# A nanobody against the prolyl isomerase Pin4

A phenylalanine in a loop offers its aromatic ring to a binder at this site on Pin4, a peptidyl-prolyl cis-trans isomerase from leotiomyceta fungi.

The target sequence: MGKDKKASGSGSGSKGGKDAGNKDAGKDAGKASKGAQSINVRHILCEKHGKKEEALAKIRDGADFGAVAREYSEDKARTGGSLGWKQKGTLDPEFEKVAFALETSSTSSPKIGEVKTQFGYHIIMVEGKK

The starting nanobody: EVQLVESGGGVVQPGGSLRLSCAASGFTLSSYSMYWYRQAAGIERELIASIRDDGTIDYVDSVKGRFTISRDNSENTMYLQMNSLRAEDTGLYYCASTNPDGDESAIAIDYWGQGTLVTVSS

Here is the predicted structure of the unmutated complex.
Amino acid sequence: MGKDKKASGSGSGSKGGKDAGNKDAGKDAGKASKGAQSINVRHILCEKHGKKEEALAKIRDGADFGAVAREYSEDKARTGGSLGWKQKGTLDPEFEKVAFALETSSTSSPKIGEVKTQFGYHIIMVEGKK
Amino acid sequence: EVQLVESGGGVVQPGGSLRLSCAASGFTLSSYSMYWYRQAAGIERELIASIRDDGTIDYVDSVKGRFTISRDNSENTMYLQMNSLRAEDTGLYYCASTNPDGDESAIAIDYWGQGTLVTVSS
């Protein structure tokens, strides 16, 4: 039981993460356990390929993902690219497919994926899954 | 509570027209970016048209010149007028919006309707 309450948003419509629970195994693909329903995700969006490549090079050189996002991203730059916790089904489908496949990581040592959408070039990382 | 409800789908012959509606409740539609997506069987949903809070409208190339997005703020409703329909326009059409309670992002689509089916067949 143990249901905590979220900050009273009342139960109206918001998706509260159903029993996604445990998250220790990130590699267990063939098992009949549940997959993640939500991710805590960041991205760097650049309209131009060259700008995305500059951002990527800085990440490969060891810069913090959030700091690179603040400098380079054309979306959510002020929050280091953070989109926060997002439930499956609530992101652009091409972006979401890449993001949900990533392993969790930290901004100081990010594990990243890339995708191009109609909005431009994205570099993506995931900080949490539930 | 935020809800989006689509209507207006149906069966039409190639070359025909339909107008879809997306009625919004729980927020003021014109204050947020709104989107039309469609999903054909076996394919991921694709964005087809958008209207931003400032009124800027964009379409993907495959619908330009045939589809027109609009909104009626007094009815809190967005529309998609679809003309010159083709078999490849068949699919489930969704309206969607960014999070009314948070910062917008072009890829963070927090609210979706349940869809209205459009079938174009001869």

All structures and outcomes here are computed predictions, and real binding may differ. Numbering is sequential along each chain, with no antibody scheme. The nanobody starts out mainly using its third binding loop, CDR3, which touches that ring, target Phe119, and pairs backbone to backbone with target Thr90 and Asp92. Each candidate is made from, and compared with, the best design so far: the incumbent.

## CDR3 along the target's backbone

Would changing binder Thr98 to Pro, Ile107 to Val and Ile109 to Leu disrupt binding? Thr98 has no steady contact, Ile107 rests against target His43, Asp92, Phe95 and Phe119, and the two isoleucines supply the backbone pairing.

No, predicted binding improves, and this becomes the incumbent. The binder shifts but keeps both backbone bonds. Pro98 meets target Phe119, Val107 touches target Phe95, and Leu109 lies along target Thr90, Leu91 and Asp92. Better nonpolar fit may explain the gain, though no single replacement can claim it.

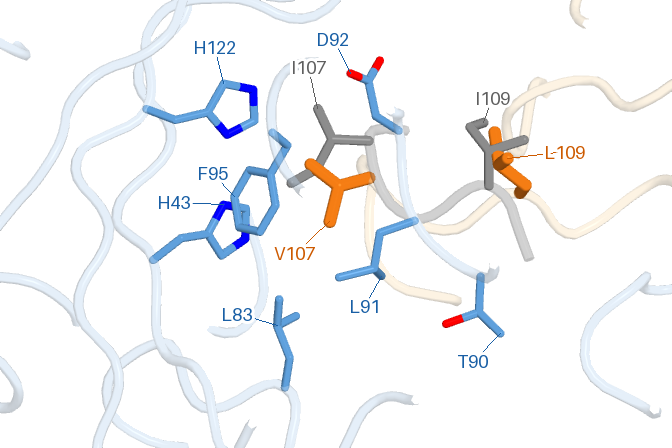
Ile107 to Val and Ile109 to Leu, with old side chains gray, new ones orange, and target residues, including Leu91 and Phe95, blue. In every panel, a dashed line is a polar contact in that particular model; the text follows the consensus of the predictions, so the two can differ.

Is a candidate with binder Leu109 to Tyr and Asp110 to Ser worth pursuing? Leu109 lines target residues 90 to 92, while Asp110 now has no steady partner.

No, it is predicted to bind far worse. No reliable pose emerges, so crowding by the tyrosine ring is only a guess.

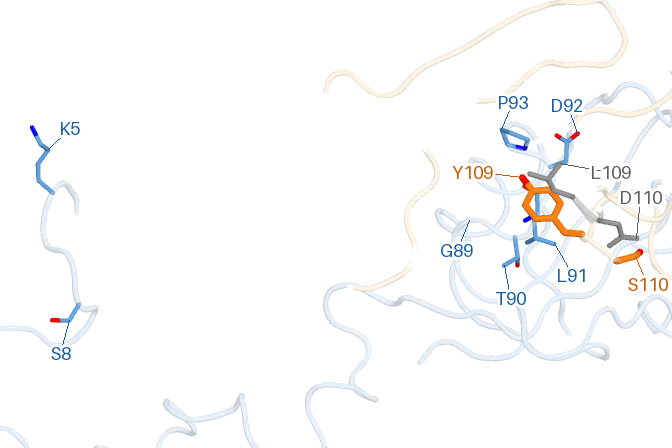
Leu109 to Tyr and Asp110 to Ser, with target Gly89 through Pro93.

## CDR1 and CDR3 around target Gln118 and Phe119

After binder Ser31 to Arg and Ala106 to Pro, does the nanobody attach better? Ser31, in CDR1, makes a backbone hydrogen bond to target Gln118. Ala106 makes one to target Asp75 and touches target Phe119.

Yes, it attaches better in the model, and both replacements stay. Pro106 sits against target Asp75 and Phe119, Arg31 only grazes target Gln118, and the shifted pose adds salt bridges from binder Glu44 and Glu104 to target Lys88 and Lys86. Proline may stiffen the loop, but its share is unknown.

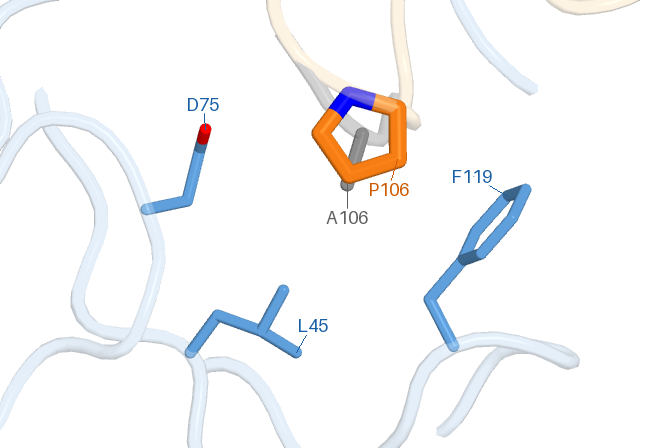
Ala106 to Pro, with target Leu45, Asp75 and Phe119.

How does binder Ser33 to His affect the favourability of binding? This CDR1 serine hydrogen-bonds to target Gln118 through both backbone and side chain.

Computed favourability goes down. His33 finds no steady contact, and binder Asp53 and Glu104 lose their contacts with target Gln118 and Lys86. A bulky ring probably cannot reproduce the small hydroxyl's bonding geometry.

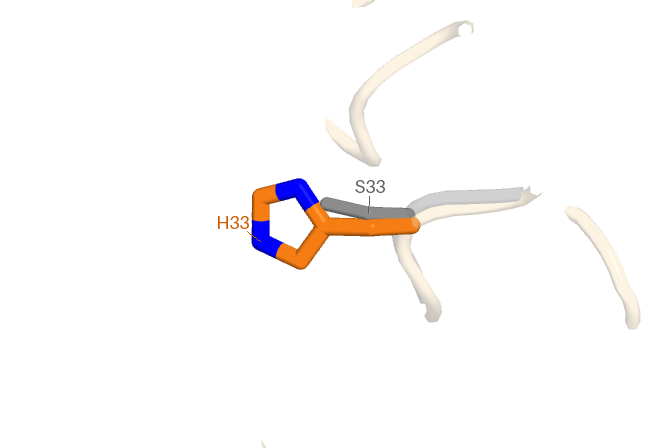
Ser33 to His, with the old binder laid onto the new pose and no target residue near enough to draw.

## CDR3 between target Asp75 and Phe95

Do binder Ser105 to Glu, Pro106 to Ala and Val107 to Gly help or harm? Ser105 hydrogen-bonds to target Asp75, Pro106 touches target Asp75 and Phe119, and Val107 touches target Asp92 and Phe95.

They harm predicted binding greatly. Glu105 forms salt bridges with target Lys76 and Lys86, and Ala106 keeps proline's partners, but Gly107 retains only its backbone bond. The new charge pairs may be unable to repay lost packing and a floppier loop.

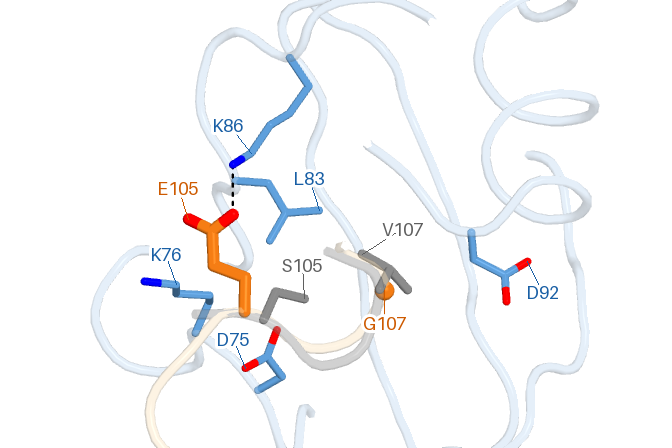
Val107 to Gly and Ser105 to Glu, with target Lys76, Lys86 and Asp92 and the old binder laid onto the new pose.

Would binder Ala108 to Pro disrupt binding? The alanine only brushes target Lys86, Thr90 and Leu91.

No, it enhances modelled binding and joins the incumbent. Pro108 settles on target Leu91, and binder Val107 now reaches target Leu83 and Leu91, although the salt bridges from binder Glu44 and Glu104 disappear. The ring plausibly holds the loop in a shape that suits these nonpolar residues.

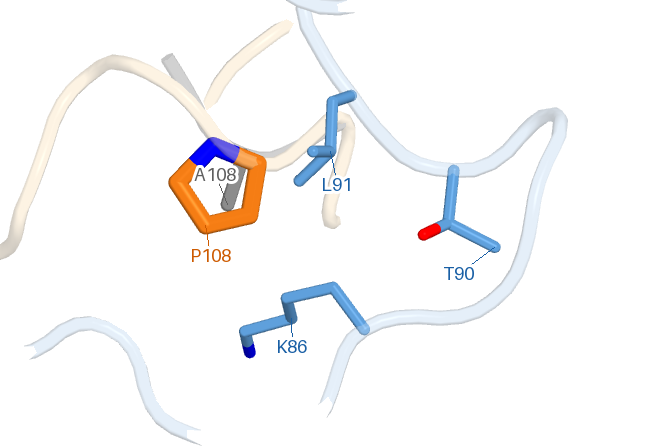
Ala108 to Pro, with target Lys86, Thr90 and Leu91.

## CDR2 and CDR3

Is it worth pursuing binder Arg52 to Lys, Pro108 to Gly and Leu109 to Phe? Arg52, in CDR2, forms a salt bridge with target Glu94, while Pro108 and Leu109 both lean on target Leu91.

No, expected binding is much worse, with no dependable pose. A shorter cation, a looser backbone or a bulkier side chain could each be responsible.

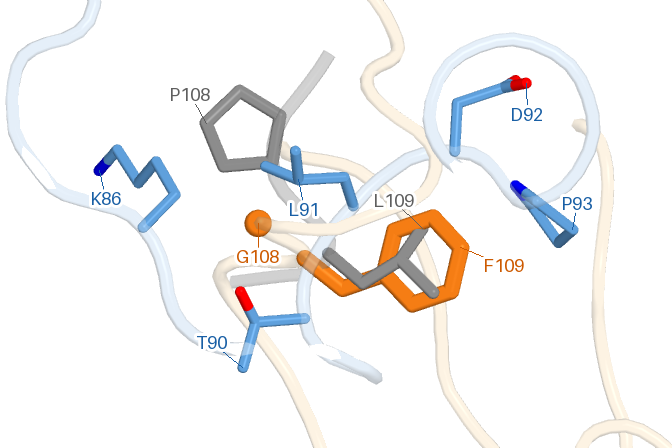
Leu109 to Phe and Pro108 to Gly, laid onto the earlier pose beside target Lys86 and Thr90 through Pro93.

Does the binder attach better after Ser105 to Pro and Val107 to Ala? The serine bonds to target Asp75, and the valine nestles among target Leu83, Leu91 and Phe95.

No, it is predicted to attach far less well, and its placement is uncertain. Proline lacks the hydroxyl and alanine offers less nonpolar surface, so either may contribute.

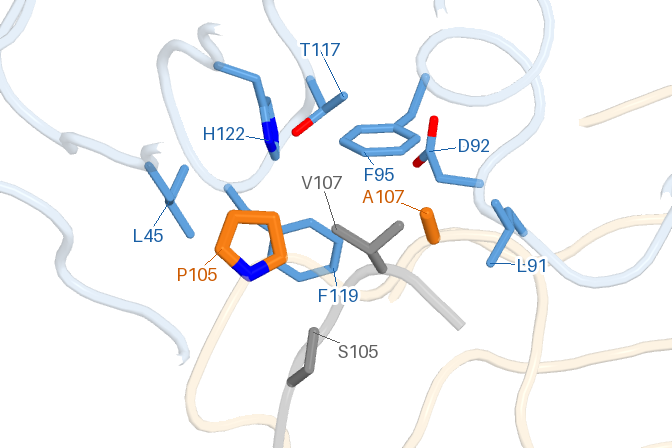
Val107 to Ala and Ser105 to Pro, laid onto the earlier pose near target Leu91, Phe95 and Phe119.

What do binder Thr56 to Ser and Ile57 to Thr do to the favourability of binding? Neither CDR2 residue steadily touches the target.

It rises in the prediction, and both are carried forward. The pose shifts, yet neither new residue makes a steady contact, so the contacts leave this gain unexplained.

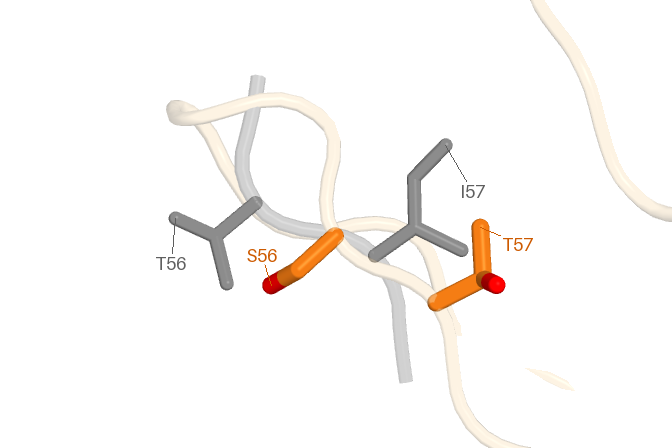
Thr56 to Ser and Ile57 to Thr, with no target residue near enough to draw.

Do binder Pro108 to Ala and Leu109 to Ile help or harm? Both residues touch target Leu91, and the leucine also covers target Thr90 and Asp92.

They do great harm to computed binding. Ile109 keeps leucine's partners, but Ala108 merely skims the surface, and binder Val107 loses target Leu83 and Leu91. The loop may be losing its fitted shape, though this candidate cannot separate the two replacements.

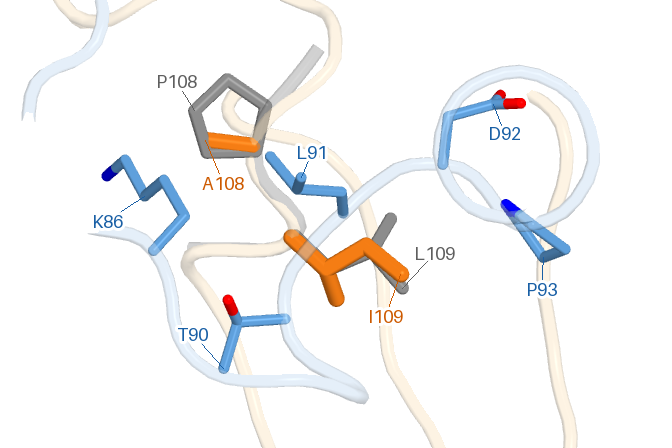
Leu109 to Ile and Pro108 to Ala, with target Thr90 through Pro93 and the old binder laid onto the new pose.

Would binder Val107 to Arg disrupt binding? The valine contacts target Leu83, Leu91 and Phe95, and pairs with the backbone of target Asp92.

Yes, predicted binding is severely disrupted, and no trustworthy pose remains. A long, charged side chain probably fits poorly among those hydrophobic residues.

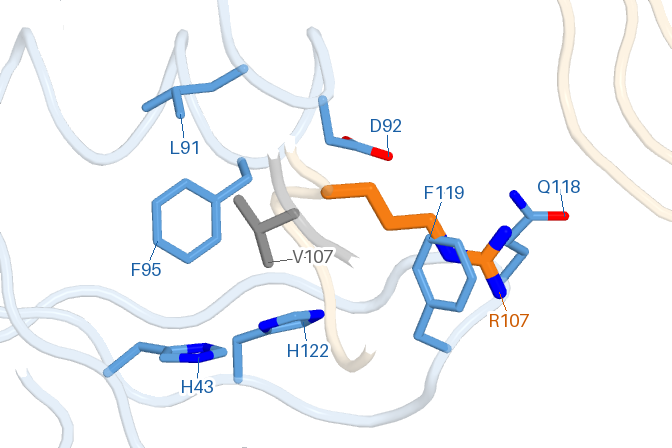
Val107 to Arg, laid onto the earlier pose near target His43, Leu91, Phe95 and Phe119.

## CDR1 beside target Gln118

Is binder Tyr32 to Phe worth pursuing? The tyrosine makes only glancing contact with target Gln118.

Not for binding, which is predicted to be about unchanged, so the incumbent stays. Phe32 lightly touches target Gln118 and Phe119, and the hydroxyl appears to add little.

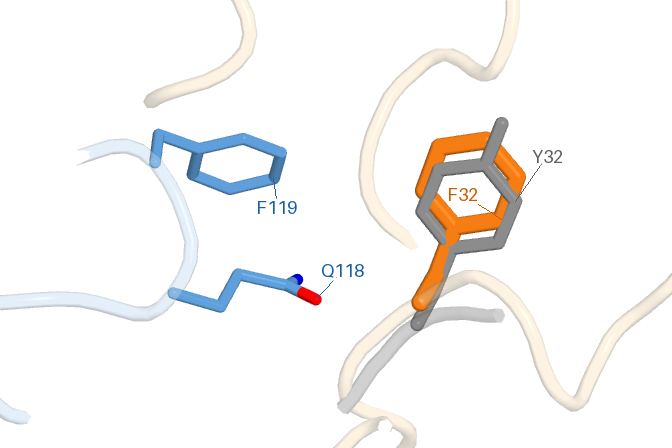
Tyr32 to Phe, with target Gln118 and Phe119.

Does the binder attach better after Tyr32 to Lys, which replaces that same ring beside target Gln118?

No, modelled attachment is far weaker. Lys32 still grazes target Gln118 in a shifted pose, so the contacts do not explain the loss. Perhaps an aromatic ring supports the binder's own loops in a way that a flexible cation cannot.

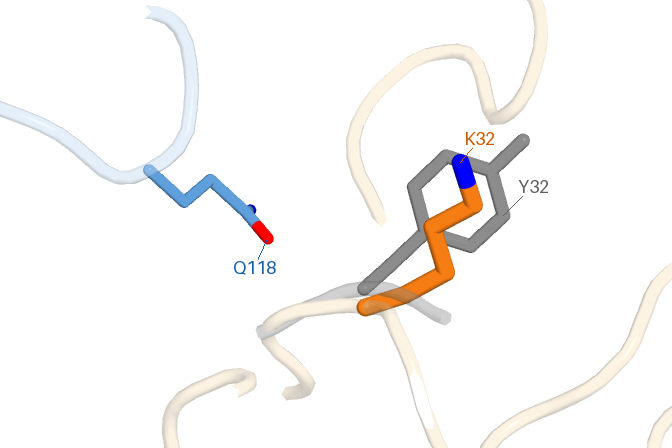
Tyr32 to Lys, with target Gln118.

## CDR3 over target Thr90 to Pro93

How is the favourability of binding affected by binder Ser105 to Lys and Leu109 to Gln? Ser105 bonds to target Asp75, and Leu109 spans target Thr90, Leu91 and Asp92.

Predicted favourability falls steeply, without a reliable pose. Lysine might be repelled by target Lys76 and Lys86, or polar glutamine might pack less well than leucine.

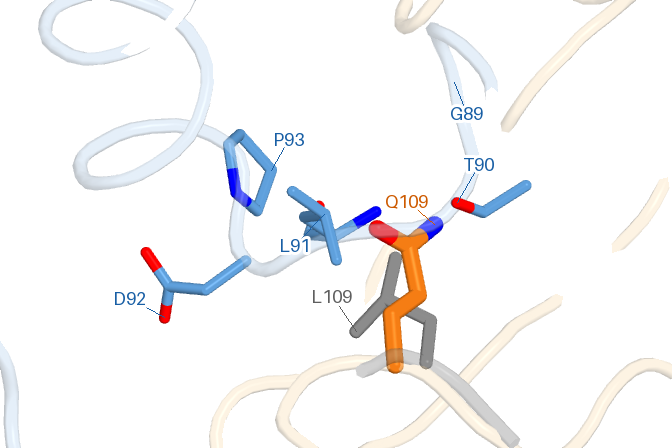
Leu109 to Gln, laid onto the earlier pose beside target Gly89 through Pro93.

Do binder Asp58 to Asn, Pro106 to Ala and Leu109 to Ile help or harm? Asp58, in CDR2, sits near the like charge of target Glu94, Pro106 rests on target Phe119, and Leu109 follows target residues 90 to 92.

They badly harm expected binding, and the pose is left in doubt. Any relief from charge repulsion seems outweighed, plausibly by the CDR3 replacements.

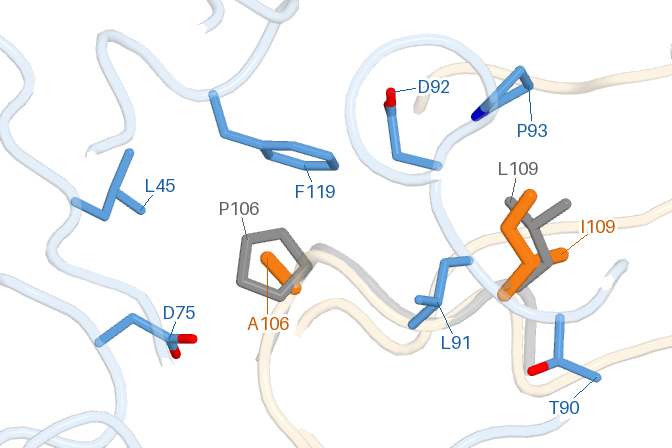
Leu109 to Ile and Pro106 to Ala, with target Asp75, Thr90 through Pro93, and Phe119.

Would binder Leu109 to Ile alone disrupt binding? The leucine bonds to the backbone of target Thr90 and lies against target residues 90 to 92.

Yes, predicted binding drops sharply. Ile109 keeps those contacts and adds target Pro93 as the pose shifts, so lost partners are not the explanation. Branching next to the backbone may strain the pairing, which could also contribute in the two other candidates with this replacement.

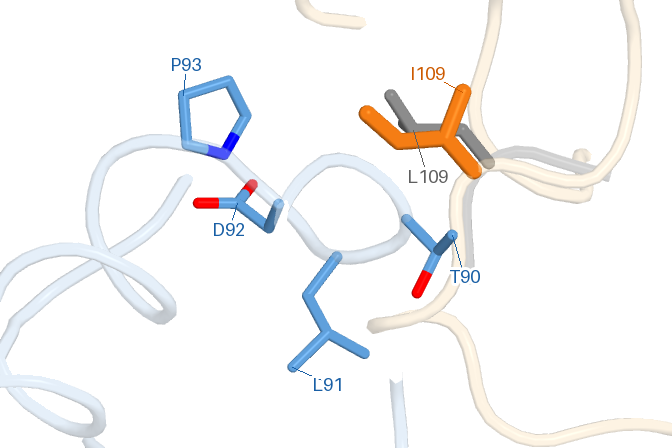
Leu109 to Ile, with target Thr90 through Pro93 and the old binder laid onto the new pose.

## The whole interface

The best design carries Ser31 to Arg, Thr56 to Ser, Ile57 to Thr, Thr98 to Pro, Ala106 to Pro, Ile107 to Val, Ala108 to Pro and Ile109 to Leu. It is predicted to bind far better than the start, with a confidently modelled interface.

Its sequence: EVQLVESGGGVVQPGGSLRLSCAASGFTLSRYSMYWYRQAAGIERELIASIRDDGSTDYVDSVKGRFTISRDNSENTMYLQMNSLRAEDTGLYYCASPNPDGDESPVPLDYWGQGTLVTVSS

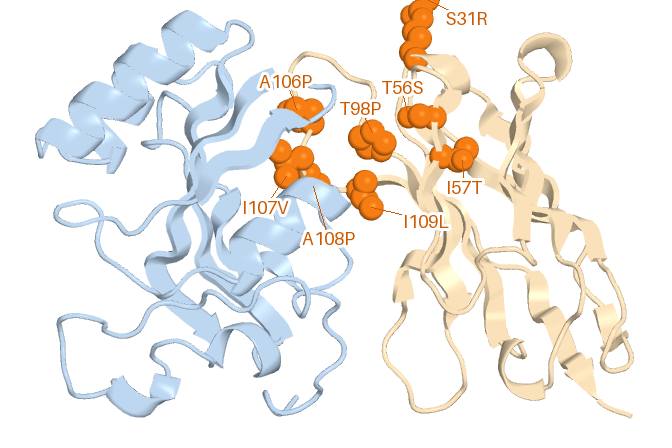
The final complex, with the target pale blue, the binder pale orange, and side chains that differ from the start as orange spheres.

What does this target want? The predictions favor a proline-rich, largely nonpolar CDR3 whose backbone pairs with target Thr90 and Asp92. Binder position 107 suits a compact hydrophobe such as valine against target Leu83, Leu91 and Phe95. Position 108 prefers proline to alanine, and 109 prefers leucine even to its isomer. Binder prolines 98 and 106 cover target Phe119, though neither is tested alone.

Around that core, the favored design keeps small hydroxyl residues at binder positions 33 and 105, facing target Gln118 and Asp75, and an aromatic ring at 32. Binder Arg52 pairs with target Glu94, while binder Tyr35 and Leu47 rest on target Pro93. The predictions argue against positive charge at binder positions 32 and 107, bulk at 33, and combinations that loosen CDR3 or trim its nonpolar side chains, even when new salt bridges appear.